The target is small ribosomal subunit protein uS11m from Prototheca wickerhamii.

Target sequence: MLVKKSQISRKFIEKKSGIVHIQSTTNNTLITLTDLEGNTQFFVSAGTLGFKNSRKSTVYASGAAAEALASKAFNEGYRTIIVKIKGLGYGKKSAIRGLQKSNLVIKQIQEVTPIAHNGCRPPKKRRV

Starting minibinder sequence: SEEELERFARQMAEIFYLASLARREGDEELAQRYYDQGFEVLEQMSPEQQAAVQDVAARILKRLYRERDARARRRRERHHHQ

Modelled complex:
């Protein structure tokens, strides 16, 4: 009987790598996990937590959403992630902290700023 | 209602599917525009709907990926038979 118990511990966890995209506005934060090919696997929004419209509530909700996404990812076998962040909202830092508290290993954090046409200034509406 | 939730879930799944296609082609700017549309759809939902839509949309996404892969497989099989 003793001999077969050693095989119980050979449960393989395929170590997946993924990309977590954190996109933040003033009112919400959207956190998505993609595989390395770019296929979206999960998303969580800070709005799921039902907090009233305040900056403090949005920051807290963004952190909680990141923790929830990280938990889902861990259960699906993800162990390492690259984090890409975009937007000017307050939730970005809280979401990063939520991911840092998780069991996932963050290999890199990148701020993704699309360099599309110098910030796409509206034509002639705001003459200085 | 469940009908409204299913409609939102299809919208979110389609948006993320298109963003995924854009990313696979290296078009990060287009993918980001699809994510902006995702925020617009999320704004139409209550917190409860936002929570419920996540799993439904993920299931739809997985089905869309499977259908994509199946079409690619059928094209190879048809070419092989010729």
């Amino acid at each position: 009987m003793l001999v077969k118990k050693s095989q119980i511990s050979r449960k393989f966890i395929e170590k997946k790598s993924g990309i977590v995209h954190i996109q933040s506005t003033t009112n919400n934060t959207l956190i998505t996990l993609t595989d390395l090919e770019g296929n979206t696997q999960f998303f969580v929004s800070a709005g799921t937590l039902g907090f009233k419209n305040s900056r403090k509530s949005t920051v807290y909700a963004s952190g909680a959403a990141a923790e929830a996404l990280a938990s889902k990812a861990f259960n699906e076998g993800y162990r390492t992630i690259i984090v890409k962040i975009k937007g000017l909202g307050y939730g970005k830092k809280s979401a990063i902290r939520g991911l840092q508290k998780s069991n996932l290993v963050i290999k890199q954090i990148q701020e993704v700023t699309p360099i599309a046409h110098n910030g796409c200034r509206p034509p002639k509406k705001r003459r200085v | 209602s469940e009908e409204e939730l299913e409609r939102f879930a299809r919208q979110m799944a389609e948006i993320f599917y298109l963003a995924s296609l854009a990313r696979r082609e290296g078009d990060e700017e287009l993918a980001q525009r699809y994510y902006d549309q995702g925020f617009e759809v999320l704004e139409q939902m209550s917190p409860e709907q936002q929570a419920a839509v996540q799993d439904v949309a993920a299931r739809i996404l997985k089905r869309l990926y499977r259908e994509r892969d199946a079409r690619a497989r059928r094209r190879r099989e048809r070419h092989h038979h010729q």

All structures here are computer models, and all binding effects are predicted from them rather than measured.

Q: Do the binder edits Arg23Pro, Tyr35Arg and Arg68Gln make association with the target less stable?

A: No, predicted stability is about the same, and the starting design stays. Pro23, in the first helix, gives up arginine's hydrogen bond to target His21, while Gln68, in the third, lets go of target Asn39. In the second helix, Arg35 loses tyrosine's bond to target Thr32 but forms a backbone hydrogen bond with target Gln23. The lost bonds seem dispensable or offset.

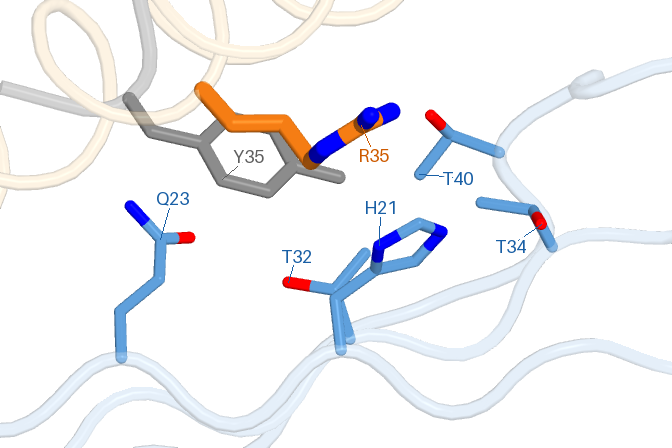
Tyr35Arg beside target His21, Gln23 and Thr32, with the old side chain gray, the new one orange and target residues blue. In every panel, a dashed line is a polar contact in that particular model; a bond that most other predictions lack is treated as absent in the text.

Q: Should I worry that Phe16Tyr, Ser20Arg, Gln50Leu and Arg68Lys might wreck binding?

A: Yes, predicted binding is far worse, and the mutant cannot be placed reliably on the target. In the starting design, Phe16 nestles among target Leu30, Thr32, Thr40 and Phe43, and Ser20 hydrogen-bonds to target Gly38 and Thr40. An added hydroxyl or a bulky arginine may not fit there. Leucine also cannot make Gln50's bond to target Ser45.

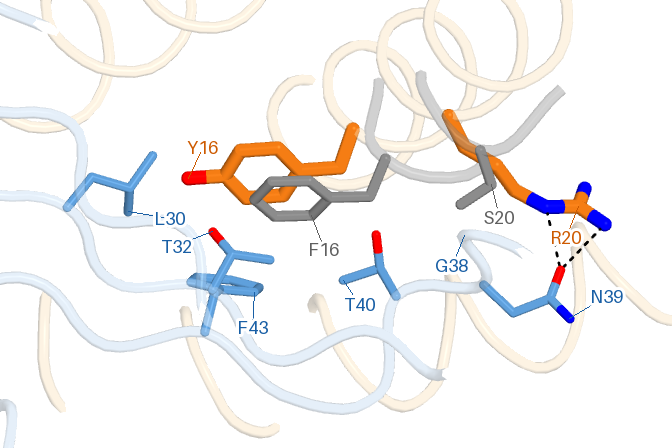
Phe16Tyr and Ser20Arg with target Leu30, Gly38, Thr40 and Phe43.

Q: With Glu29Met, Pro47Thr and Asp55Tyr, does the binder become less sticky toward the target?

A: Yes, it is predicted to be less sticky. Pro47, at the start of the third helix, rests against target Thr48 and Gly50, whereas threonine only grazes that loop region. Tyr55 forfeits aspartate's salt bridge to target Lys72. Either loss could matter, while binder position 29 makes no lasting contact in either form.

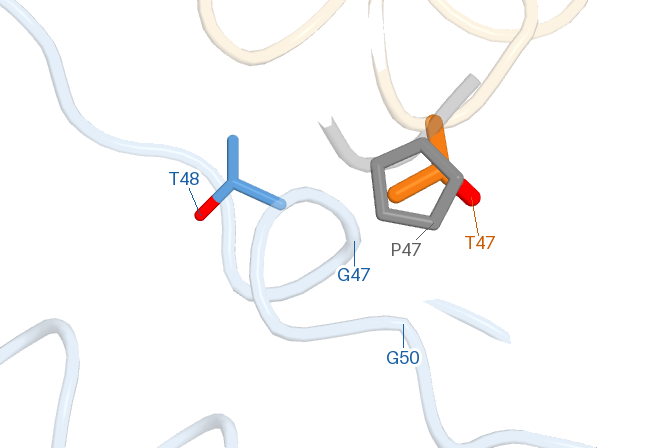
Pro47Thr near target Gly47, Thr48 and Gly50.

Q: Do Ala57Leu, Leu61Gly and Tyr65Arg destabilize the complex?

A: Yes, it is predicted to be far less stable, with no dependable binding geometry. The original residues line the third helix: Ala57 meets target Phe43, Leu61 meets target Thr40, and Tyr65 lies over target Asn39 and Thr40, bonding to the latter's backbone. Leucine may crowd the first site, while glycine removes a side chain and tends to loosen helices.

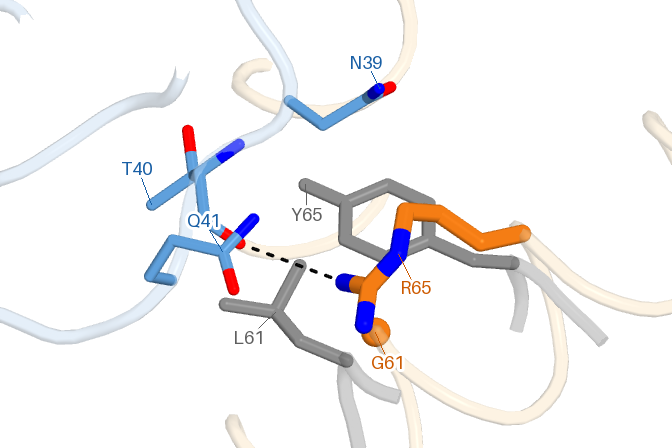
Tyr65Arg and Leu61Gly with target Asn39, Thr40 and Gln41.

Q: I'm worried about Met12Tyr, Arg23Ser and Ala51Ser. Should I be?

A: Yes, binding is predicted to worsen greatly. Tyr12 still meets target Phe43, but Ser23 loses target His21 and Ser51 only brushes target Thr48. Binder Ser20 also loses its bonds to the backbone of target Gly38 and Thr40. Since the mutant with Pro23 held up, losing arginine is probably not the whole explanation.

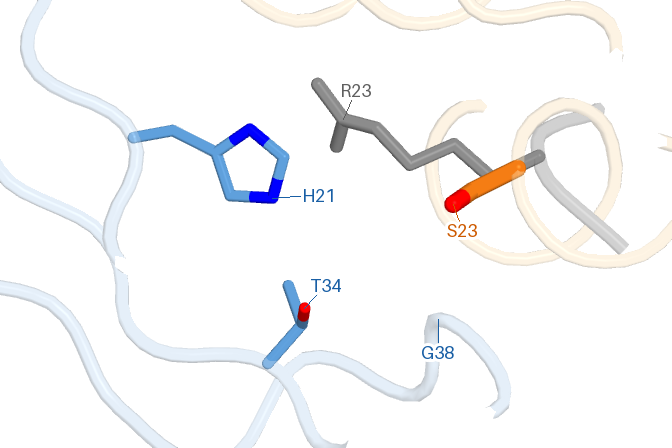
Arg23Ser near target His21, Thr34 and Gly38.

Q: Is the mutant with Asp36Glu, Gln50Met and Gln54Leu less sticky?

A: Yes, far less, by prediction. Met50 keeps glutamine's contact with target Gly47 and Thr48 but not its hydrogen bond to target Ser45. Leu54 retains target Phe43 and loses target Val44, while binder position 36 has no stable partner before or after. This stretch of the target may suit polar amides better than greasy side chains.

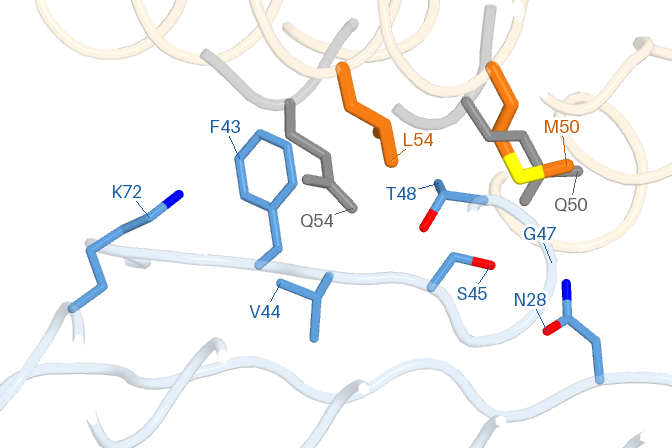
Gln50Met and Gln54Leu along target Phe43, Val44, Ser45 and Thr48.

Q: Do Tyr35Leu, Ala51Lys and Lys62His make the association less stable?

A: No, it is predicted to become more stable, and all three edits carry forward. Lys62 had no regular partner, but His62 lies against target Gln41 and hydrogen-bonds to its side chain and backbone. Lys51 maintains contact with target Thr48, and Leu35 keeps target Gln23 while giving up target His21 and Thr32. The histidine's new grip is a plausible cause, though it is never tested alone.

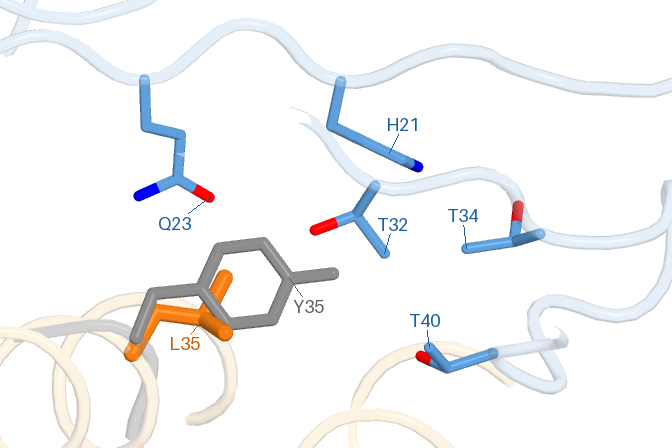
Tyr35Leu beside target His21, Gln23 and Thr32.

Q: Might Phe39Met, Leu42Lys, Pro47Glu and Tyr65Met spoil binding?

A: Yes, predicted binding falls far below the best design so far. Met39 keeps much of phenylalanine's footprint but loses target Gln23, and Lys42 adds a hydrogen bond to target Asn28. Glu47 leaves target Thr48, and Met65 cannot make tyrosine's bond to the backbone of target Thr40. Those last two losses may outweigh the new bond.

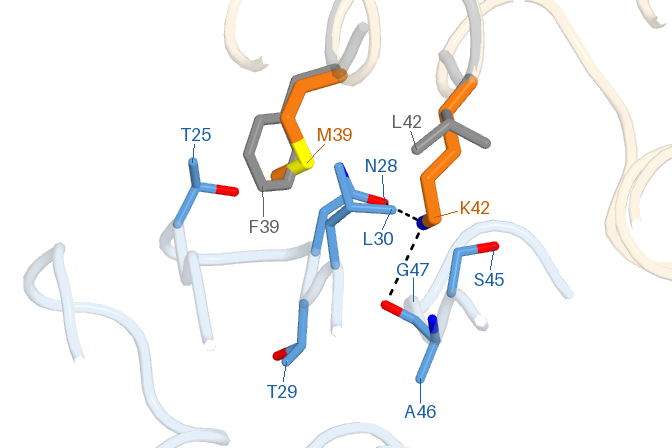
Phe39Met and Leu42Lys with target Thr25, Asn28, Leu30 and Ser45.

Q: With Arg24Leu, Leu35Thr, Phe39Met and Ala58Thr, does the binder lose stickiness?

A: No, it is predicted to be stickier, and this mutant becomes the best design so far. Thr35 turns a simple contact with target Gln23 into a hydrogen bond, and binder Asp36 bonds there too. Thr58 settles against target Phe42, which alanine scarcely reached. Leu24 touches target Glu37 without arginine's salt bridge. Met39 covers target Gln23, Thr25, Asn28 and Leu30 as phenylalanine did, so it is unlikely to explain the previous mutant's drop by itself.

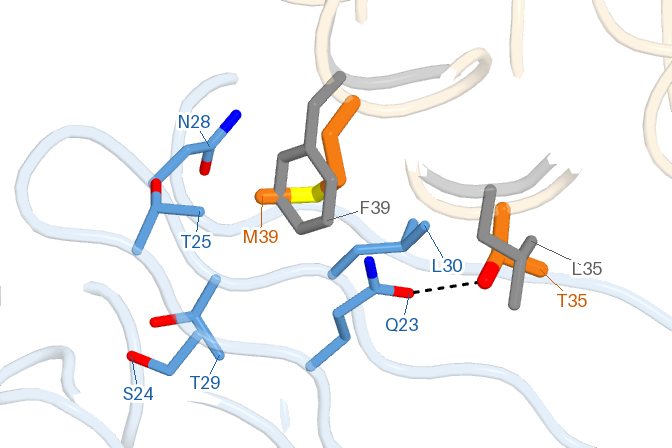
Phe39Met and Leu35Thr with target Gln23, Thr25, Asn28 and Leu30.

Q: Do Phe16Met, Leu42Gln, Gln50His and Gln54Met weaken the association?

A: Yes, the modelled complex is far less stable. Met16 loses target Thr40, and Gln42 moves against target Ser45. His50 preserves the hydrogen bond to target Ser45 but leaves target Gly47 and Thr48, while Met54 drops glutamine's bond to that serine's backbone. The glutamines may be useful because they combine surface contact with hydrogen bonding.

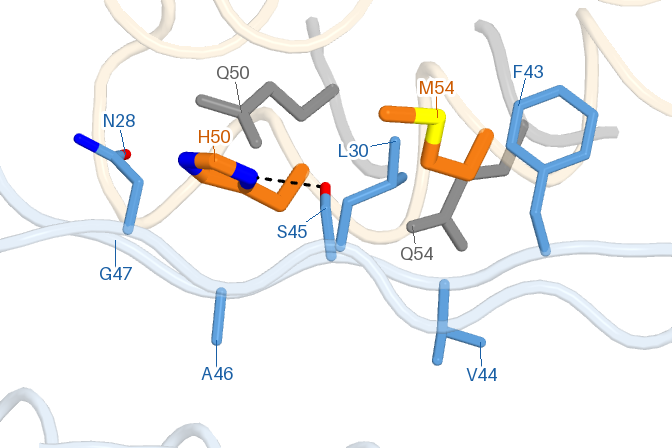
Gln50His and Gln54Met along target Phe43, Val44, Ser45 and Ala46.

Q: Should I be concerned about Arg23Tyr, Glu28Phe, Leu61Met and Tyr65Lys?

A: Yes, binding is expected to be far worse. Tyr23 adds contact with target Glu37 and a hydrogen bond to target Lys84, and Met61 reaches target Phe43, while Phe28 finds no partner. Lys65 keeps target Asn39 but loses both contact and hydrogen bond with target Thr40. The additions apparently cannot make up for that loss.

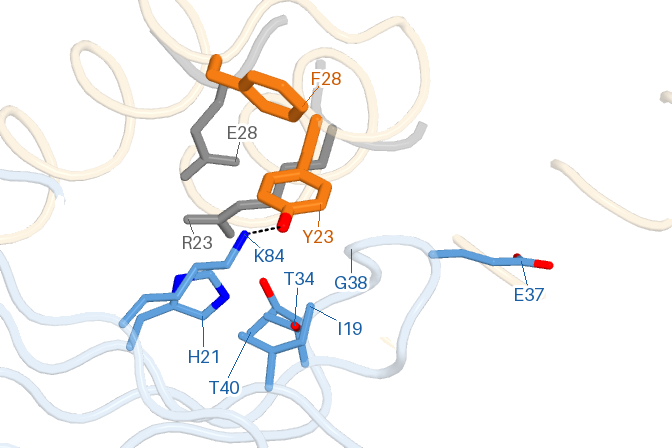
Arg23Tyr and Glu28Phe near target His21, Glu37, Gly38 and Lys84.

Q: Does the binder become less sticky with Leu24Arg, Thr35Val, Met39Phe and Glu43Asp?

A: No, it is predicted to be about equally sticky, and the best design so far stays. Arg24 restores the salt bridge to target Glu37, and Phe39 extends to target Ser24 and Thr29. Val35 touches target Gln23 but lacks the hydroxyl to bond with it, and Asp43 remains peripheral. These positions seem tolerant, though gains and losses may cancel.

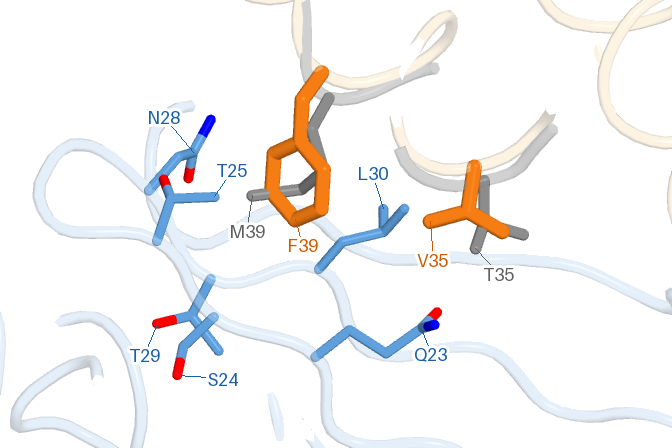
Met39Phe and Thr35Val with target Gln23, Ser24, Thr25 and Leu30.

Q: Is the complex less stable with Phe16Leu, Glu43Asn and Leu61Met?

A: Yes, predicted stability drops sharply. Leu16 holds target Thr40 and Phe43 but no longer reaches target Leu30. Asn43 gains a hydrogen bond to target Asn28, and Met61 again adds target Phe43. Leucine may be too small to span phenylalanine's site, although Met61 appears only in weaker mutants and could share the blame.

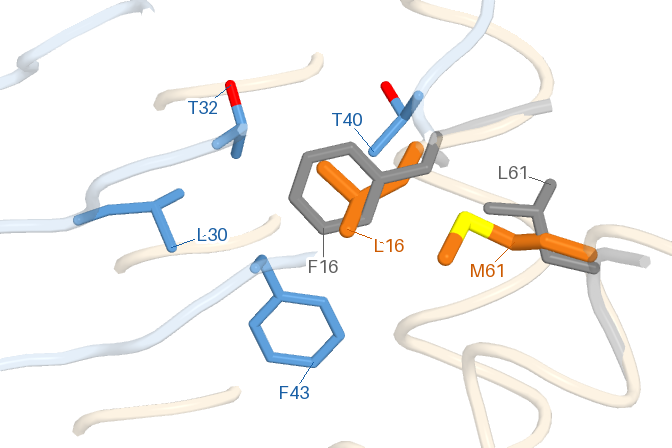
Phe16Leu and Leu61Met with target Leu30, Thr40 and Phe43.

Q: Could Glu28Asp, Gln54Lys and Tyr65Phe ruin binding?

A: Yes, binding is predicted to be much poorer. Lys54 keeps target Phe43 but loses target Val44 and the backbone bond to target Ser45. Phe65, lacking only tyrosine's hydroxyl, keeps target Asn39 yet loses target Thr40 altogether. Binder position 28 had little contact to lose, so the missing bonds to the target's backbone are likelier causes.

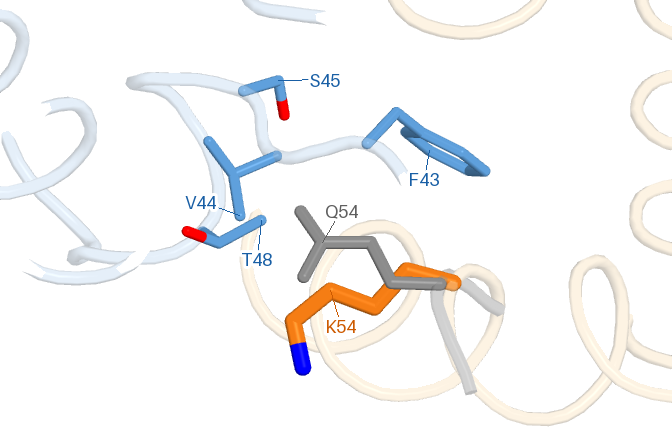
Gln54Lys beside target Phe43, Val44 and Ser45.

Q: Do Phe16Trp, Leu42Met, Met45Gln and Arg68Ile make the binder less sticky?

A: Yes, it is predicted to be far less sticky. Trp16 touches the same target residues as phenylalanine, Met42 leans on target Phe43, and Gln45 stays clear in a binder loop. Ile68 loses the bond to target Asn39, but so did Gln68 without apparent harm. The contacts do not explain so large a drop, though tryptophan's bulk may strain the fit.

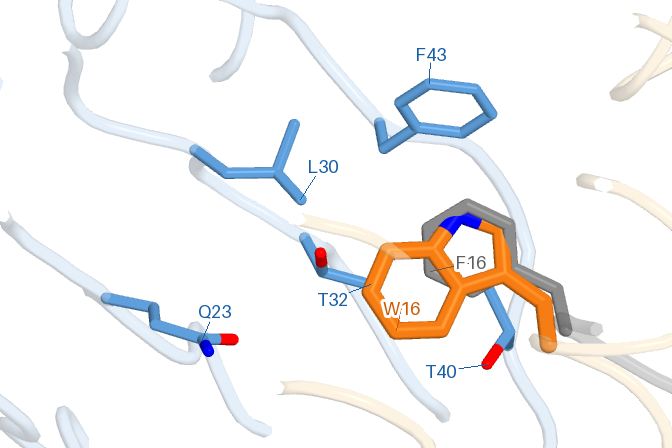
Phe16Trp among target Leu30, Thr32, Thr40 and Phe43.

Q: Do Arg23His, Leu42Tyr, Glu43Arg and Pro47Ser make the association less stable?

A: Yes, it is predicted to be far less stable, and no trustworthy bound arrangement emerges. The edits replace Arg23, which lay against target His21 and Gly38, and Pro47, which met target Thr48 and Gly50. They also enlarge binder residues 42 and 43, which only skimmed the target. Crowding is possible, but there are no new contacts to check it against.

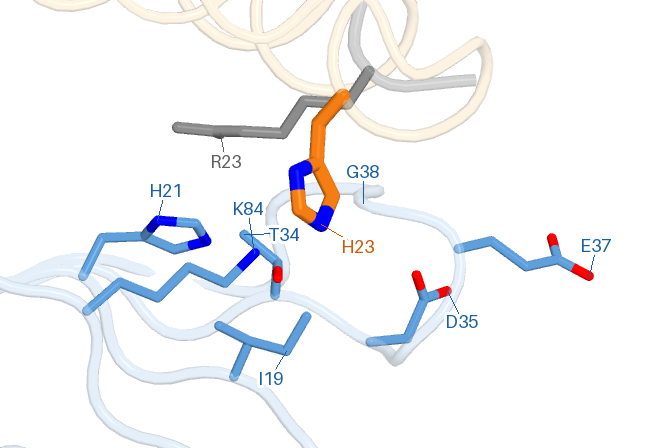
Arg23His near target His21, Glu37 and Gly38, with the mutant overlaid on the earlier design's pose.

The best design overall carries Arg24Leu, Tyr35Thr, Phe39Met, Ala51Lys, Ala58Thr and Lys62His. It is predicted to bind better than the starting design, and its interface is modelled with confidence.

Final sequence: SEEELERFARQMAEIFYLASLARLEGDEELAQRYTDQGMEVLEQMSPEQQKAVQDVATRILHRLYRERDARARRRRERHHHQ

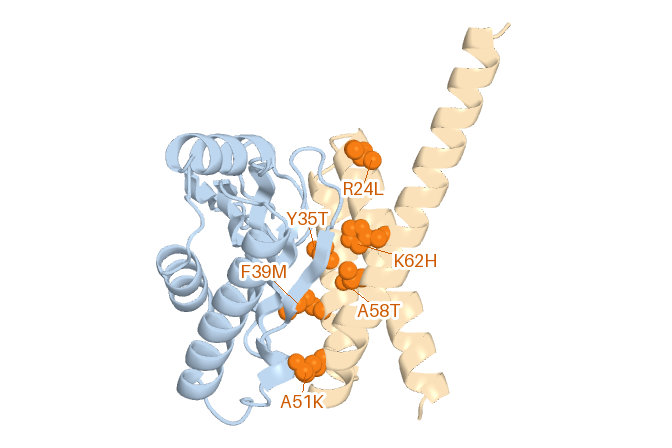
The final complex, with the target pale blue, the binder pale orange and side chains that differ from the start as orange spheres.

Because the edits came in groups, what this target wants is inferred from recurring patterns. The predictions favor a hydrophobic center, with binder Phe16 spanning target Leu30, Thr40 and Phe43, supported by Met12, Ala57 and Leu61. Around it, they favor hydrogen bonds to the target's strand: binder Ser20 and Tyr65 to target Thr40, and binder Gln50 and Gln54 to target Ser45. Histidine at binder position 62 and threonine at 58 each accompany a predicted gain, adding contact with target Gln41 and Phe42 respectively.

There is more freedom at binder position 24 (leucine or arginine), 39 (methionine or phenylalanine) and 35, where threonine offers a hydrogen bond to target Gln23. The predictions favor keeping binder Leu42 and Pro47. Above all, they argue against resizing binder Phe16, replacing either of those glutamines or removing Tyr65's hydroxyl, since every mutant that does so is predicted to bind far worse.